Mutating a minibinder against a Leviviricetes coat protein

The target is a coat protein from Leviviricetes.

Target sequence: MFTDPQSVTRNSVAISLAKTKVGDLNSFYQSADGNYTLTISHQETNSQRVRTLVKLTERKVVTDPLSTANDYDTCQFQMTIDRPLVGWSATEIGYMVTALTGLVNGTGVVAKLYGEES

Starting binder sequence: SKSLLEQALEAFDEFVEELIREEPGMRRAIERIGRKYRAKIEAAGNDEDDIYFFLIQAFSDLMAAGPNLPVLVRLFEKLLRKYKRIVKEAKAQQ

All structures and binding effects here come from computational prediction, not measurement.

The first variant is M26L + E48D. Binder M26 sits in a loop with no lasting target contact, while E48, in helix 3, hydrogen bonds to target N46. The variant is predicted to bind more tightly and becomes the baseline. L26 stays off the interface, D48 keeps the bond, and neighboring D49 adds one to the same asparagine. A shorter acid may fit this loop better, though the two mutations aren't tested separately.

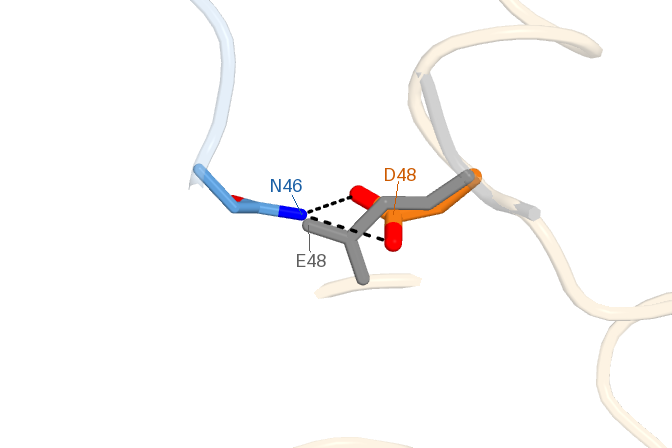
E48D beside target N46, with the old side chain in gray, the new one in orange and target residues in blue. Here and below, any dashes link polar atoms that lie close in one sampled model; the description keeps to bonds found in a majority of the models.

M63H + A64D changes adjacent helix 3 positions. M63 lies against target F28, Q30 and T37 and bonds to Q30 through its backbone, while A64 grazes the surface around target T37 and T57. Predicted binding is weaker, so the baseline stays. The model cannot place this binder reliably, which leaves the new contacts unknown. Partly burying polar groups in place of nonpolar ones is a plausible cost.

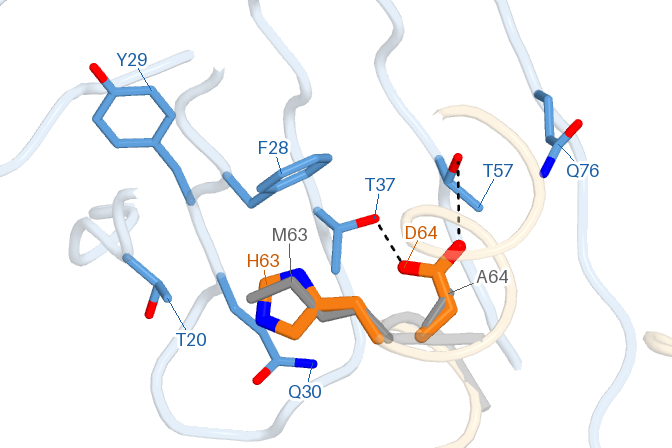
M63H + A64D with target F28, Q30, T37 and T57.

Next comes R28K + F53W + N68Y + L69D. R28 in helix 2 just reaches target D71, and F53 in helix 3 skims target Q43, R51, L53 and T80. In the loop after helix 3, N68 has no steady partner and L69 rests on target T20. This combination is predicted to bind more tightly, and all four mutations carry forward. K28 forms a salt bridge with target D71, and W53 settles against target R51, L53 and T80. Y68 takes over the T20 contact that D69 gives up and bonds to target Q30 through its backbone. The larger rings probably cover more of the target's sheet, but no single mutation can take the credit.

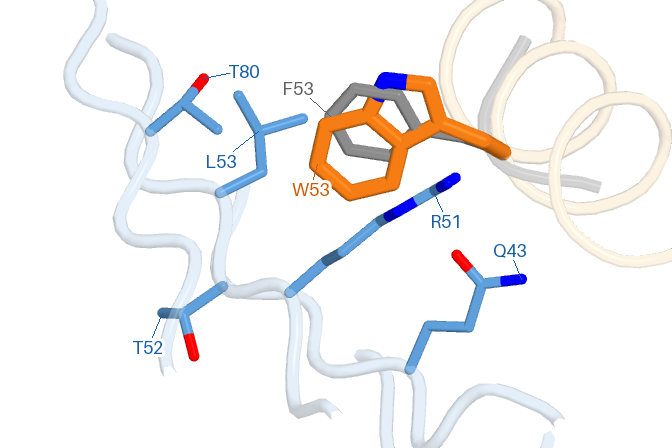
F53W with target Q43, R51, L53 and T80.

In D48S + G66Y, the old aspartate bonds to target N46, and the loop glycine's backbone bonds to target Q30. The prediction is weaker binding, and both mutations are dropped. S48 keeps its bond, but Y66 makes no lasting contact, and binder M63 slips off target F28 and Q30. Glycine may allow a turn that tyrosine strains.

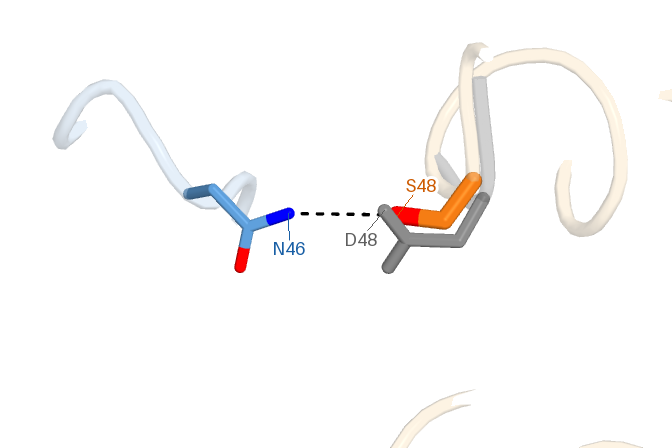
D48S next to target N46.

F59Y + P67L alters a helix 3 ring that leans on target V22 and F28, and a loop proline that meets target G34. This variant is expected to bind more weakly and is set aside. Y59 keeps the same partners, but L67 loses touch, and the backbone bonds from binder A65 to target R59 and from G66 to target Q30 disappear. Proline's rigidity may be holding the loop in place.

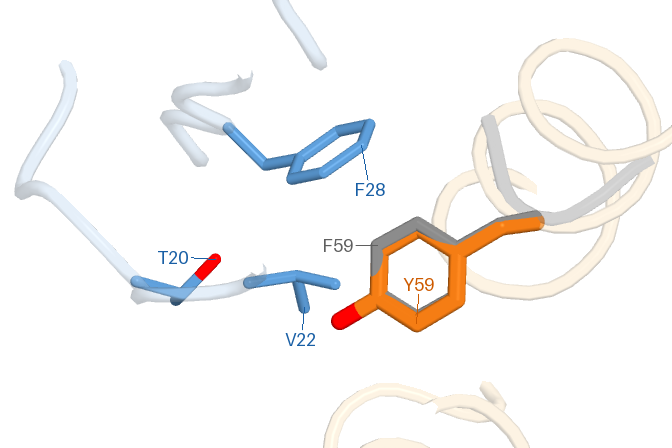
F59Y with target T20, V22 and F28.

F59Y + L80V pairs the same tyrosine with a change in helix 4, where L80 brushes target V22. Modelled binding is weaker, so the baseline holds. V80 no longer reaches the target, Y59 trades target V22 for K21, and binder Y52 loses its bond to target N26. Both tyrosine variants also loosen M63 from target Q30, suggesting crowding, although F59Y is never tested alone.

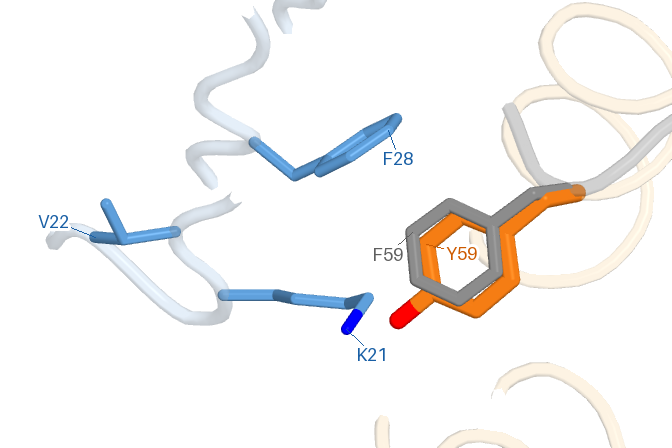
F59Y with target K21, V22 and F28.

F54N replaces a helix 3 residue with no steady target contact. It is predicted to bind more tightly and joins the baseline. N54 doesn't touch the target either, but binder Q57 and S60 gain hydrogen bonds to target K55, while M63 loses some packing. The effect looks indirect, perhaps a change in how the helix sits.

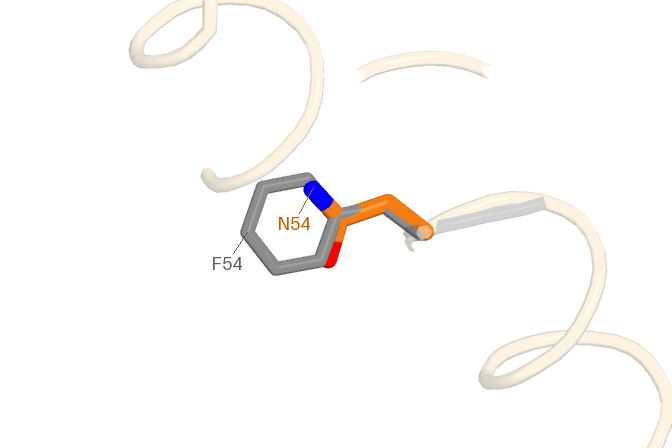
F54N, with no target residue close enough to draw.

D49Y + Q57A + M63Q + P67D spans helix 3 and the following loop. D49 engages target Q43, T45 and N46, Q57 bonds to target K55, M63's backbone bonds to target Q30, and P67 now rests on target D33. Predicted binding is far weaker, with no trustworthy placement of the binder, and nothing is kept. Removing hydrogen-bonding groups and putting an acid near D33 could both hurt, but the causes can't be separated.

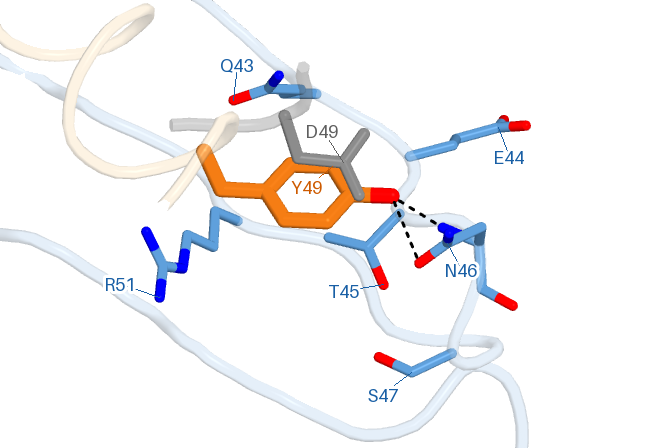
D49Y among target Q43, T45, N46 and R51.

With S60Y + P67S, the serine being replaced bonds to target T39 and K55, and the proline touches target D33. The variant is predicted to bind much more weakly and is discarded. Y60 spreads over target N26, F28 and T39 without serine's hydrogen bonds, S67 makes only glancing contact, and binder Y52 loses target N26 and Q43. The ring may be too bulky, or the loop may miss its proline.

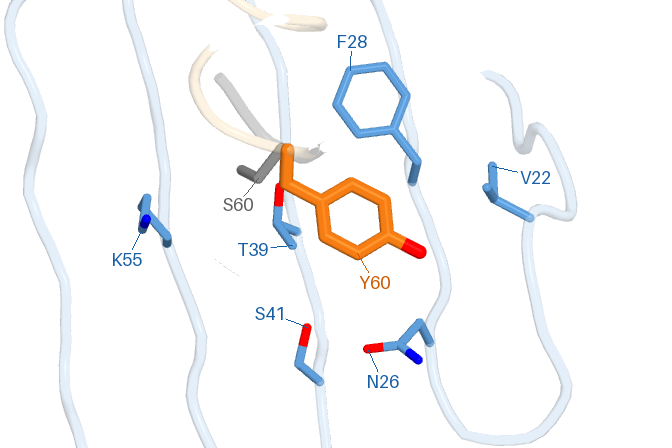
S60Y with target N26, F28, T39 and K55.

F59G removes the binder ring that lies on target V22 and F28. The model predicts tighter binding, making this the new baseline. G59 contacts nothing steadily, but binder M63 and F76 now both reach target F28. Glycine usually destabilizes a helix, yet here the freed space may let the neighbors fit better. That agrees with the tyrosine results.

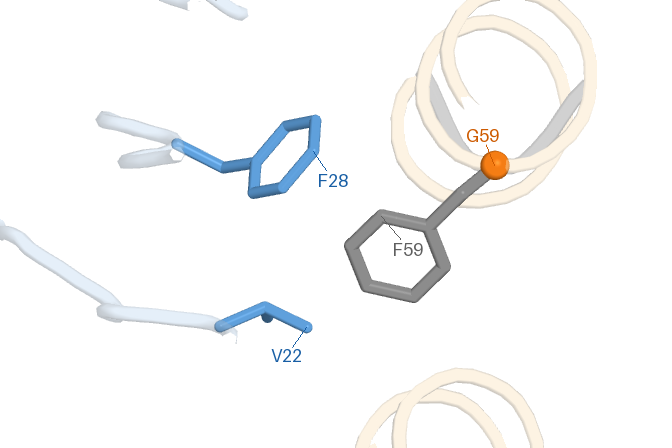
F59G near target V22 and F28.

A11L is in helix 1, where the alanine has no lasting target contact. Predicted binding is about the same, and the mutation isn't kept. Leucine also stays clear of the target, which likely explains the lack of effect.

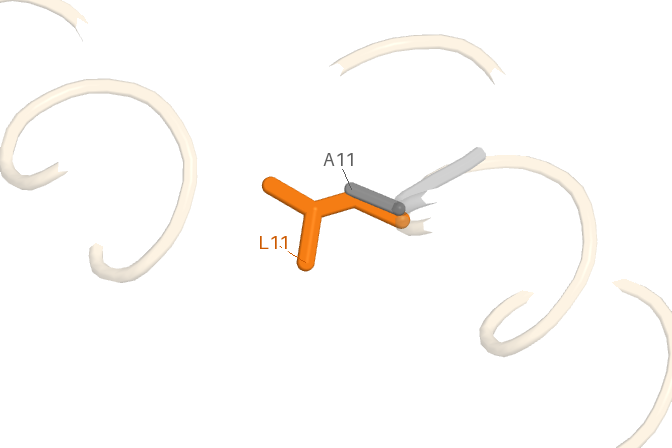
A11L, with no target residue within drawing range.

Y52W + I56R + D61E + F76Y changes much of the binding face. In helix 3, Y52 bonds to target N26 and lies against Q43, I56 grazes target N26, S41 and L53, and D61 has a salt bridge to target K55 and a bond to Q76. In helix 4, F76 covers target V22 and F28. Binding is predicted to be far weaker, so the baseline stands. The binder shifts on the target: W52 keeps only Q43, R56 bonds to the backbone of target H42, E61 merely rests on Q76, and Y76 loses contact. All four side chains grow, so together they may push the helices out of position.

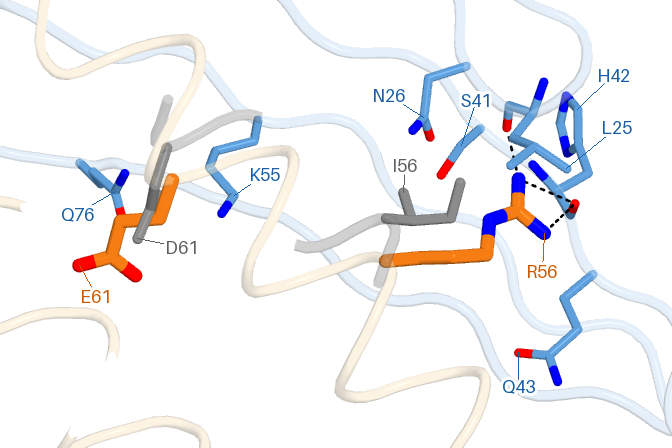
I56R + D61E with target N26, H42, K55 and Q76.

In K28R + D48S + W53F + M63I, the outgoing residues supply the salt bridge to target D71, a bond to N46, the cover over R51, L53 and T80, and the contacts with F28 and Q30, respectively. The result is much weaker predicted binding, and the set is rejected. Most contacts survive, though F53 doesn't reach target T80 and binder S60 loses its bond to target K55. The smaller ring may contribute, but these modest changes don't fully explain such a large drop.

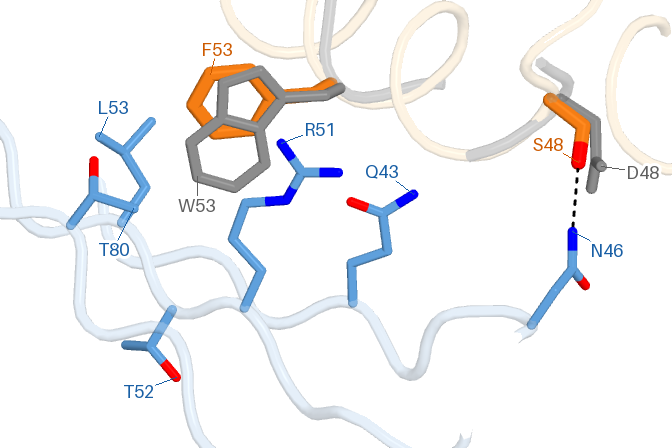
W53F + D48S with target N46, R51, L53 and T80.

R32K swaps a helix 2 arginine that has no stable partner on the target. The prediction hardly moves, and arginine stays. Lysine keeps the charge and likewise makes no steady contact.

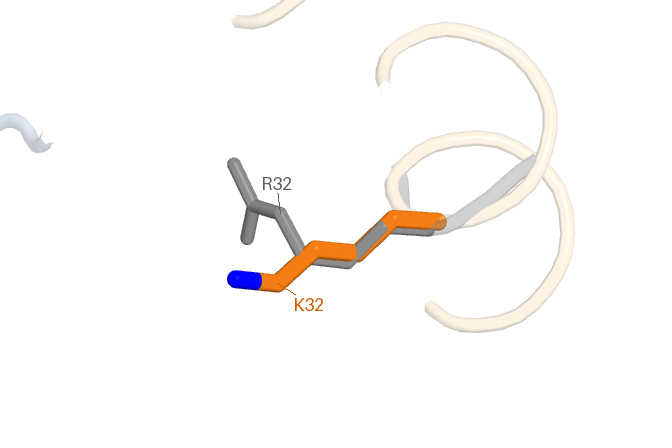
R32K, with no target residue near enough to show.

P67S by itself replaces the loop proline, which in this baseline sits against target G34. It is predicted to bind far more weakly and isn't adopted. S67 only skims target Q30, G34 and R59, and back along helix 3, Q57 and S60 lose bonds to target Q78 and K55. A more flexible loop may unsettle the helix. This also means the earlier S60Y + P67S result can't be pinned on the tyrosine.

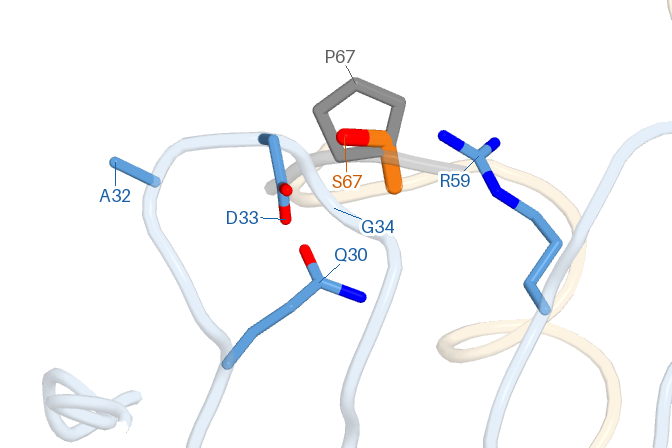
P67S with target Q30, D33, G34 and R59.

D49E lengthens the helix 3 acid that nestles against target T45 and N46 and hydrogen bonds to Q43 and N46. Computed binding is much weaker, so aspartate remains. E49 keeps those contacts and adds a backbone bond to target R51, but binder D48 loses its bond to target N46. The extra methylene may disturb the local geometry, though the contacts alone don't account for the size of the loss.

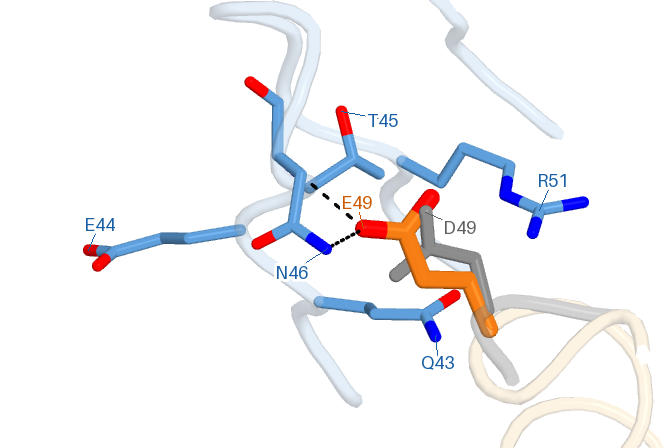
D49E with target Q43, T45, N46 and R51.

Y83F removes a hydroxyl from a helix 4 residue with no persistent target contact. Predicted binding is essentially unchanged, and the baseline keeps tyrosine. F83 is also off the interface, so the hydroxyl probably matters little there.

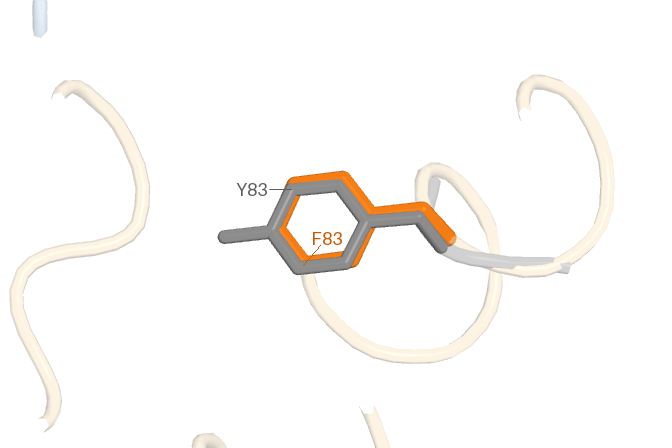
Y83F, with no target residue close enough to appear.

I56Y puts a ring where the helix 3 isoleucine lightly touches target N26, S41 and L53. This one is predicted to bind far more weakly and is dropped. Y56 presses against target N26, F28, T39 and S41, but binder Q57 loses its bond to target Q78 and S60 no longer lies snugly on target T39. The ring seems to act as a wedge, gaining contacts at its neighbors' expense.

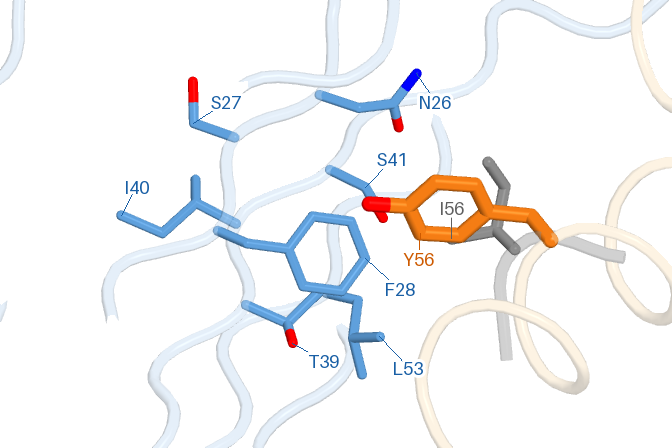
I56Y with target N26, F28, T39 and S41.

Q57N shortens the binder amide that bonds to target K55 and Q78. There is no clear change in predicted binding, so glutamine stays. N57 keeps the K55 bond and loses the one to Q78, suggesting the latter is dispensable.

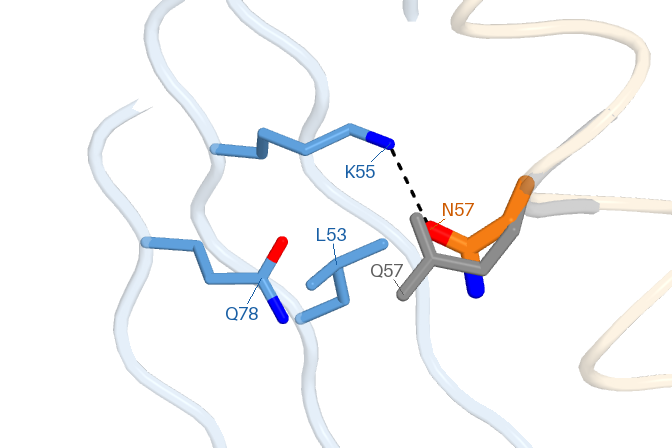
Q57N with target L53, K55 and Q78.

The best design overall is the baseline reached with F59G, carrying M26L + R28K + E48D + F53W + F54N + F59G + N68Y + L69D. It is predicted to bind far more tightly than the start, with a confidently modelled interface.

Final binder sequence: SKSLLEQALEAFDEFVEELIREEPGLRKAIERIGRKYRAKIEAAGNDDDDIYWNLIQAGSDLMAAGPYDPVLVRLFEKLLRKYKRIVKEAKAQQ

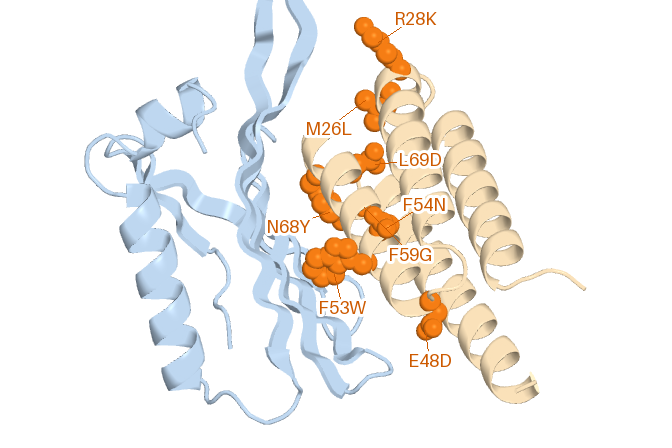
The final complex, with the target pale blue, the binder pale orange and side chains that differ from the start as orange spheres.

For this target, the predictions favor a helix lying close against the sheet, with short polar side chains along it. Binder D48 and especially D49 suit the region around target N46, and D50 and K28 pair with target R51 and D71. Target K55 is met by an amide at binder position 57, a small hydroxyl at 60 and an acid at 61, while Y52 bonds to target N26.

The favored packing uses W53 over target R51, L53 and T80, Y68 on target T20, and nonpolar M63 and F76 around target F28 and V22, though none of these choices is tested alone. Better isolated are the preferences for proline at binder position 67, glycine over phenylalanine at 59, and asparagine over phenylalanine at 54. The predictions argue against extra bulk at 56, a longer acid at 49 and a serine in place of the loop proline, even when the replacement keeps or adds contacts of its own.